# Design review: a nanobody against a bacterial plasmid stabilization protein

Target, the plasmid stabilization protein: MTIFYEERFEFDISEVVEYISEDSRAKGKKFAREIRQAILKIPAFPYKHRQSIYFKDDTIRDLIYKGYVIAYMIDEESESITILGMIKYKEKW

Starting nanobody: QVQLVESGGGLVQAGGSLRLSCAASGSISNPLEAGWYRQAPGKQRELVAAIFVNGRTNYADSVKGRFTLSRDNAKNTVYLQMNSLKPEDTAVYYCNVIYREVYWGQGTQVTVSS

Backbone model:
């Protein structure tokens, strides 16, 4: 499966990396690498993660990583995954 | 903080039309999702229509071909055009936006009489 990234996601991860980098540039870079590595594992098991209580659509799944939700959409017809964005995880709405 | 204000609900006869509006007060640009849910008395809240940041839409089967979701980014407003209304569409309709957090409106009543 091919992975596409929405501009919204690039904006989101950039903001979080910038925030972390105020404390440590190395920690910011490590966070970005770990997020992207986690995303690259999605195509092996696209439905591994449970459907989100945030997004009520069977094709959208949430990857939770270090307090963030990374929402992605699966398109089986085009054999693609689109990374929609990243938001801070909240246990309740 | 962001607040969502719904308008356009009311009483209408079966076969009629209504247009719901949801205006955001606050700074929202490029939300991950914007849409409408509804809840009838004694039932669970269900998705009606949503549009995602990548432009994809999702409509409940029960409203496909009758309801149309649209967005005006300049006005920070999402619309639901509801045509060919049925008594089964009677519910409180809630606007939902996912941006940095999940936001809900207070709801607007739609009542369809036969």

The site combined a charged helix (target R8, E15), a largely hydrophobic strand surface (target I60, M73, L84) and loops bearing target F55, D57 and W93. The binder's CDR2 loop covered the strands, CDR1 lay against target R8 and F55, and CDR3 reached from the helix to target W93. Numbering is sequential along each chain and follows no antibody scheme. All structures and binding shifts were computed, and none was checked by measurement.

Each candidate was built on the best design so far, initially the starting nanobody, and compared with it. Changes are always in the binder and were carried forward only where stated.

1. N54V+E101G replaced an asparagine lying against target E6, M73 and L84, and a glutamate salt-bridged to target K90. The pair was predicted to diminish binding greatly. No reliable bound arrangement emerged, and either the lost amide or the lost charge could have been responsible.

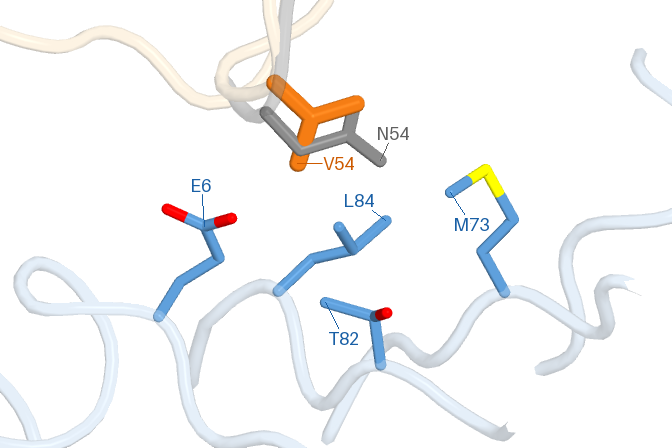
N54V near target E6, M73 and L84, with the old side chain gray, the new one orange and target residues blue. In every panel, a dashed line is a polar contact in that particular model; the description keeps to bonds found in a majority of the models.

2. N54T altered only the asparagine touching target E6, M73 and L84. Predicted binding diminished sharply. The binder could not be placed with confidence. Threonine is also small and polar, so its branching near the backbone or lack of an amide may have mattered.

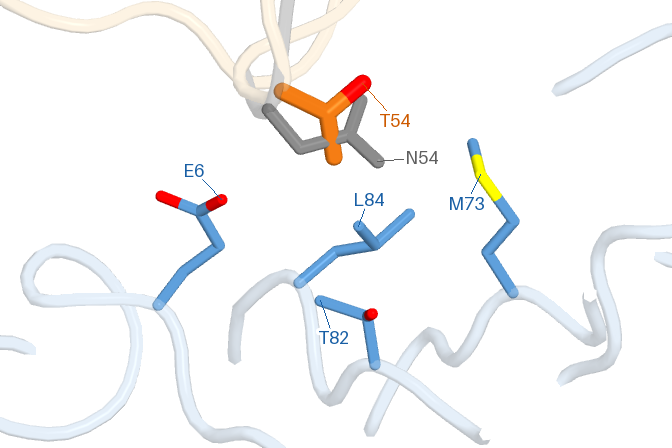
N54T beside target E6, M73, T82 and L84.

3. N54H put a ring in place of the same amide, next to target E6, M73 and L84. This too was predicted to diminish binding severely. The complex was uncertain, but hydrogen-bonding ability alone seemed unable to replace asparagine's shape.

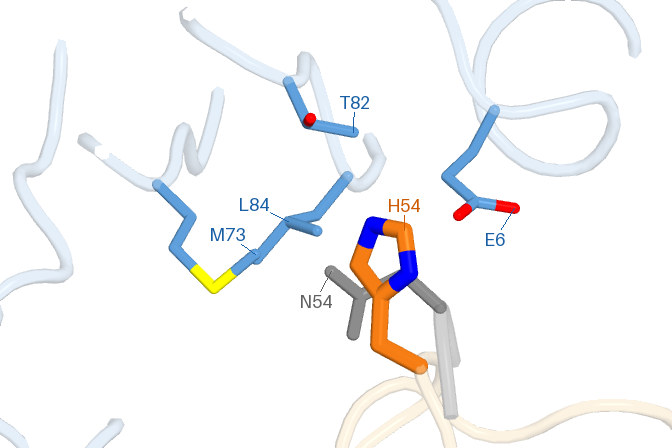
N54H beside target E6, M73, T82 and L84.

4. L32F+F52Q changed a leucine touching target R8 and F55, and a phenylalanine set among target F55, D57, I60 and M73. Binding was expected to diminish greatly. No dependable structure resulted. Crowding at binder position 32 and lost hydrophobic cover at 52 were both plausible causes.

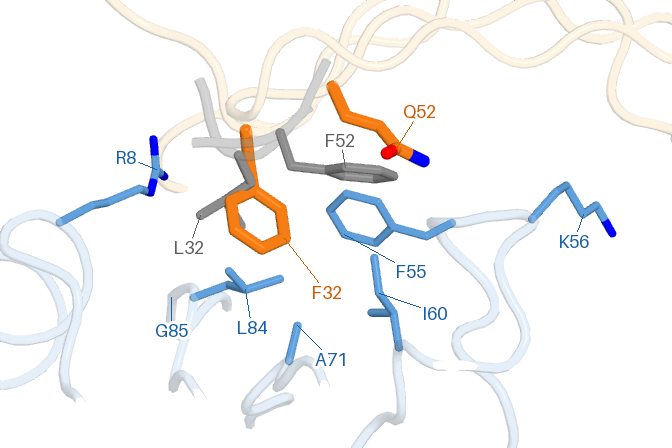
L32F+F52Q with target R8, F55, I60 and L84.

5. S29Y+N30Y replaced a serine that grazed target R8 and an asparagine joined to it by a backbone hydrogen bond. The candidate was predicted to diminish binding. Binder Y29 hydrogen-bonded to target E7 and met target F11, while binder Y30 kept the backbone bond and leaned on target R8. Binder V53 shifted from target R8 to E6. These mostly added contacts did not explain the decline.

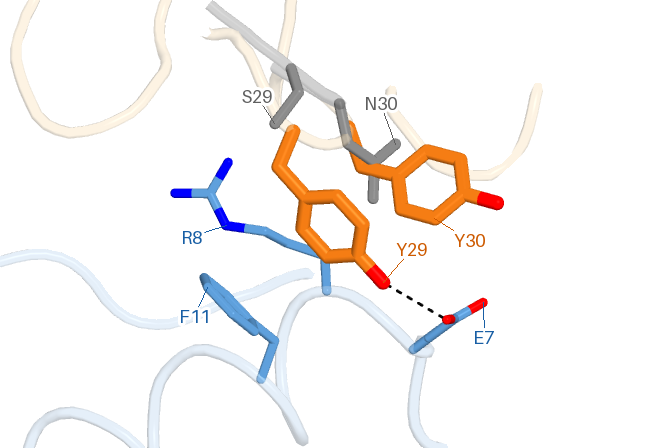
S29Y+N30Y with target E7, R8 and F11.

6. S29N+N58H changed that serine near target R8 and an asparagine hydrogen-bonded to target D57. Modelled binding diminished. Binder N29 remained peripheral and H58 found no lasting partner, making the lost hydrogen bond a possible cause, though neither change was isolated.

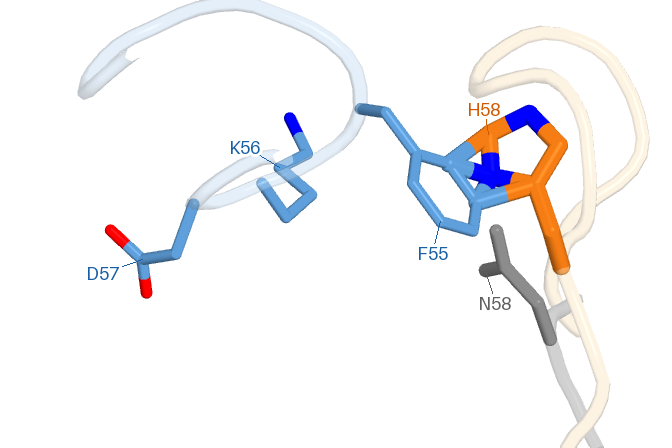
N58H near target F55, K56 and D57.

7. P31Q+L32Y replaced a proline just brushing target R8 and the leucine against target R8 and F55. The prediction was for greatly diminished binding. The binder's placement was unresolved. Losing proline may have loosened CDR1, or position 32 may have lacked room for a ring.

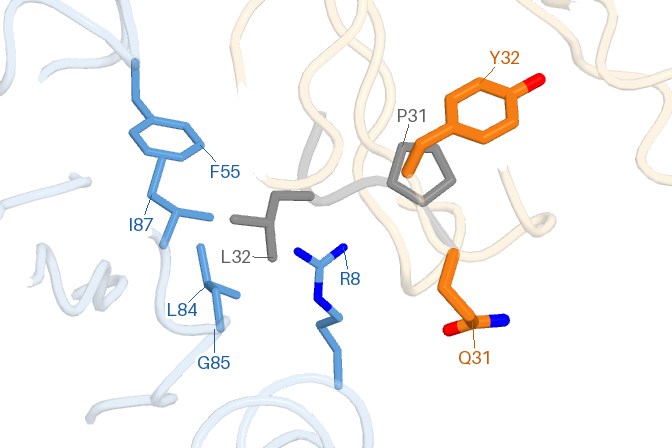
P31Q+L32Y laid onto the earlier design's pose, with target R8, F55, L84 and I87.

8. V102P changed the CDR3 valine resting on target W93. It was predicted to boost binding and became the best design so far. Proline kept that contact, while binder I98 lost touch with target Y54. The contacts offered no clear explanation, though proline's constrained backbone may have steadied the loop.

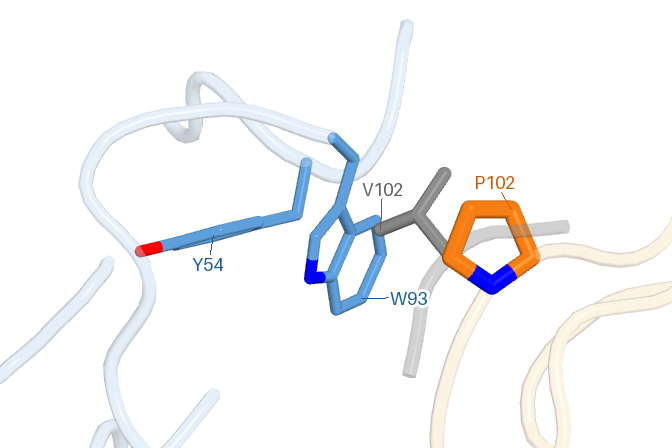
V102P with target Y54 and W93.

9. S29Y+F52L replaced a serine now without a steady partner and the ring against target D57, I60 and M73. Computed binding diminished steeply. Binder Y29 only skimmed target E7 and R8. Binder L52 reached target F55 and I60, but neither it nor binder N54 touched target M73, suggesting that leucine covered this hydrophobic patch less fully.

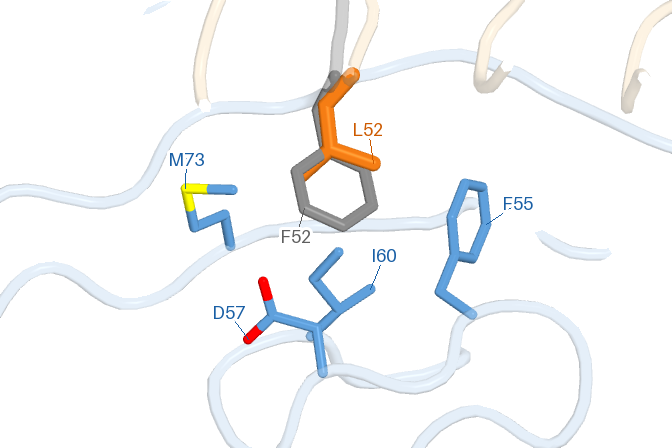
F52L among target F55, D57, I60 and M73.

10. N30R+E33Q changed the asparagine backbone-bonded to target R8 and a glutamate against target F55. Binding was predicted to stay about the same. Binder R30 kept the bond, lay along target R8 and salt-bridged to target E7, while binder Q33 still met target F55. The cost of taking charges out of water may have offset the new bridge.

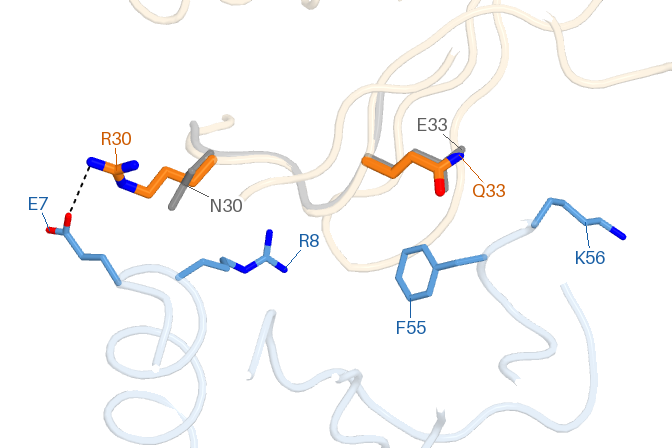
N30R+E33Q with target E7, R8, F55 and K56.

11. N58Y+P102A replaced an asparagine hydrogen-bonded to target D57 and the backbone of target K56, plus the proline on target W93. Together they were predicted to diminish binding heavily. With no trustworthy complex, lost hydrogen bonds and a looser CDR3 both remained possible reasons.

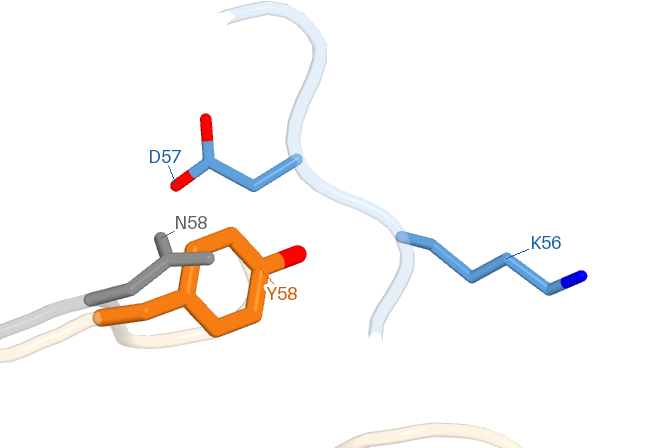
N58Y beside target K56 and D57.

12. E33Q+N54I altered the glutamate on target F55 and the asparagine on target E6, M73 and L84. Predicted binding diminished greatly. Binder Q33 gained a hydrogen bond to the backbone of target Y54, but binder I54 missed target L84, and binder F52 and R56 left target M73. As with threonine, a branched residue may have unsettled CDR2.

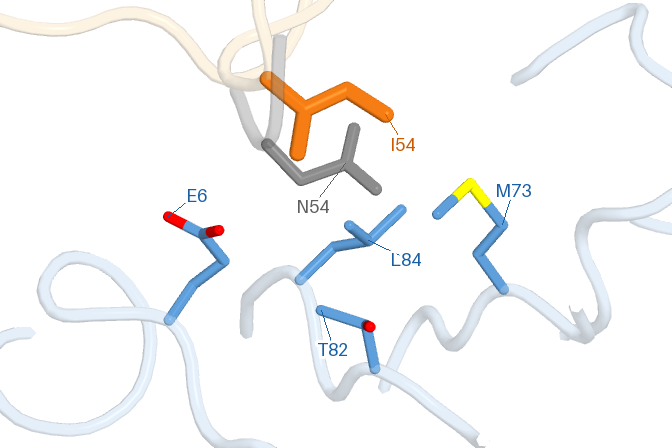
N54I near target E6, M73, T82 and L84.

13. I98V+Y99A shortened an isoleucine touching target F55 and W93, and a tyrosine lying against target R8. This was expected to diminish binding. Valine retained both partners, and alanine kept a backbone hydrogen bond to target R8 but lost the ring's packing. Reduced side-chain cover was a likely cause.

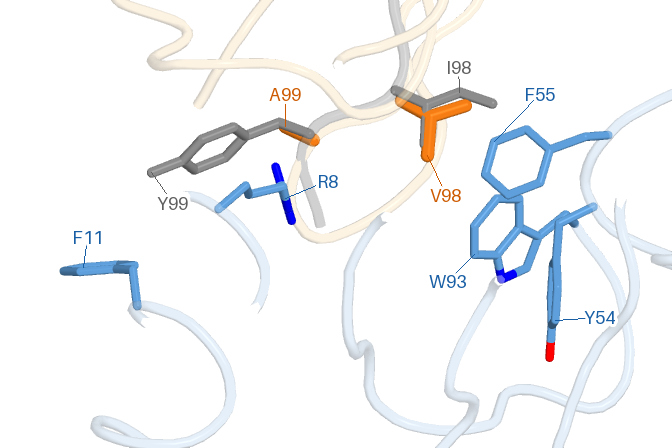
I98V+Y99A with target R8, F11, F55 and W93.

14. V53I enlarged a valine set against target E6, R8 and L84. The extra carbon was predicted to diminish binding sharply. Isoleucine kept those neighbours, but binder N54 lost target E6 and binder I98 moved from target W93 to Y54. A tight fit may have forced the binder to shift.

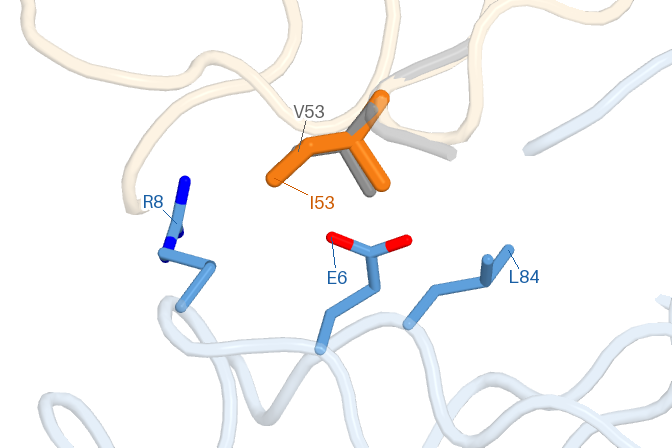
V53I among target E6, R8 and L84.

15. N30R alone replaced the asparagine backbone-bonded to target R8. Predicted binding was essentially unchanged. Arginine preserved the bond and touched target E7 and R8 without a salt bridge, contacts that apparently added little.

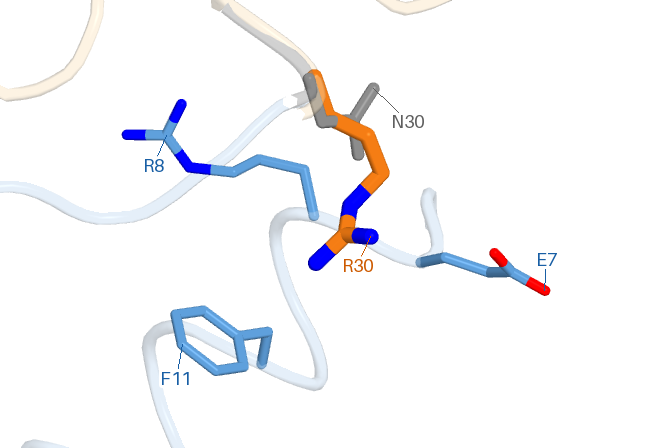
N30R with target E7, R8 and F11.

16. E33S+R56P changed the glutamate on target F55 and an arginine lying across target M73. Modelled binding diminished severely. No convincing bound structure was found. Proline may have distorted CDR2, and both shorter side chains offered less packing surface.

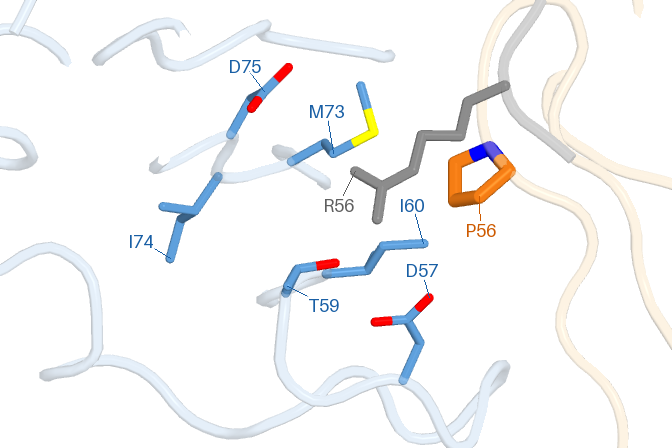
R56P near target D57, I60, M73 and D75.

17. N30R+A34M replaced the asparagine bonded to target R8 and an alanine with no lasting target contact. The pair was predicted to boost binding, and both joined V102P in the best design so far. Binder R30 kept the backbone bond and salt-bridged to target E7, while binder M34 stayed off the target. Since N30R alone was neutral, methionine appeared to matter, by itself or with arginine, perhaps by supporting CDR1 from within.

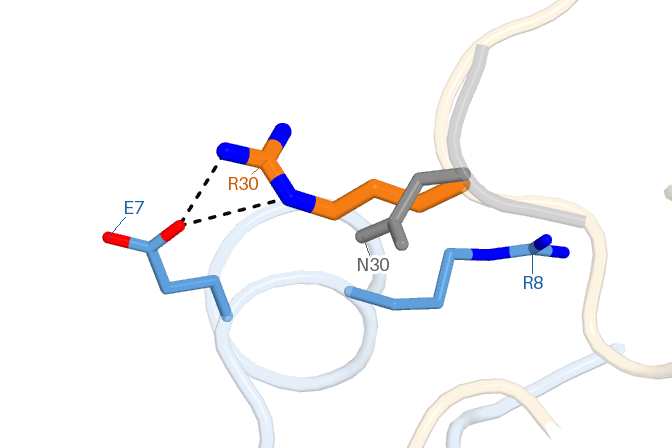
N30R beside target E7 and R8.

18. S29Y+P102L changed the serine grazing target R8 and the proline on target W93. This candidate was predicted to boost binding further, and both changes were kept. Binder Y29 rested on target F11, and binder L102 on target W93. Either could have buried more aromatic surface, but neither was tested alone, and S29Y had earlier appeared in unfavorable pairs.

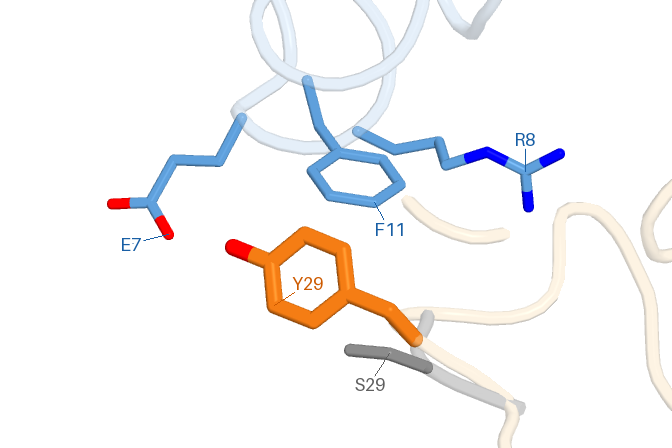
S29Y with target E7, R8 and F11.

19. R56K replaced the arginine that touched target M73 and now salt-bridged to target D75. Binding was predicted to hold about level, so arginine stayed. Lysine reproduced both interactions, suggesting that a long, positively charged side chain sufficed.

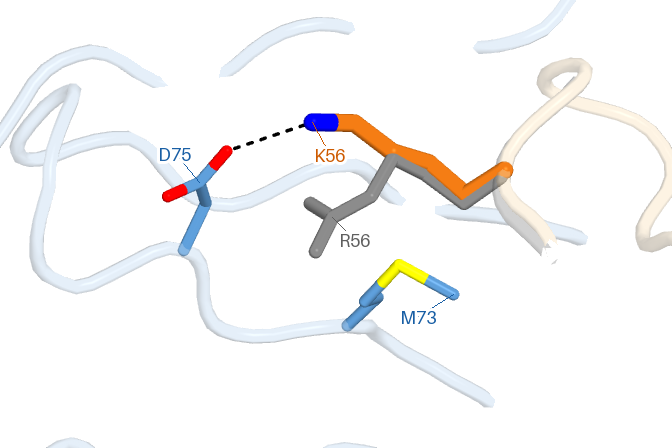
R56K beside target M73 and D75.

The best design overall was candidate 18, carrying S29Y+N30R+A34M+V102L relative to the start. Together these changes were predicted to boost binding greatly, with a confidently modelled interface.

Final nanobody: QVQLVESGGGLVQAGGSLRLSCAASGSIYRPLEMGWYRQAPGKQRELVAAIFVNGRTNYADSVKGRFTLSRDNAKNTVYLQMNSLKPEDTAVYYCNVIYRELYWGQGTQVTVSS

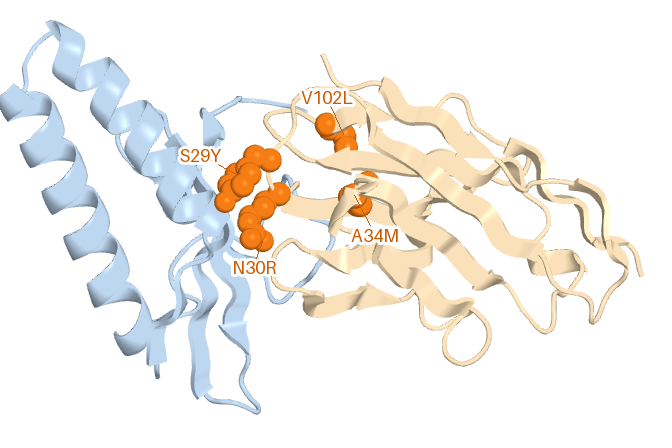
The final complex, with the target pale blue, the binder pale orange and the side chains of S29Y+N30R+A34M+V102L as orange spheres.

The predictions favored preserving the binder's CDR2 over the target's strands: aromatic F52 against target I60 and M73, compact V53 and the N54 amide by target L84, arginine or lysine at 56 for target D75, and N58 hydrogen-bonding to target D57. Around that core, they favored keeping binder L32 and I98 on target F55 and binder Y99 on target R8. Binder R100 and E101 retained salt bridges to target E15 and K90, though their worth was never isolated.

Predicted gains came outside CDR2, with proline or leucine at binder position 102 on target W93, the leucine paired with binder Y29 on target F11, and with binder M34 alongside R30. The predictions argued against enlarging binder V53 or putting branched or ring side chains at 54. On the weaker evidence of paired changes, they also disfavored aromatic residues at binder positions 32 and 58, loss of the ring at 52, and proline at 56.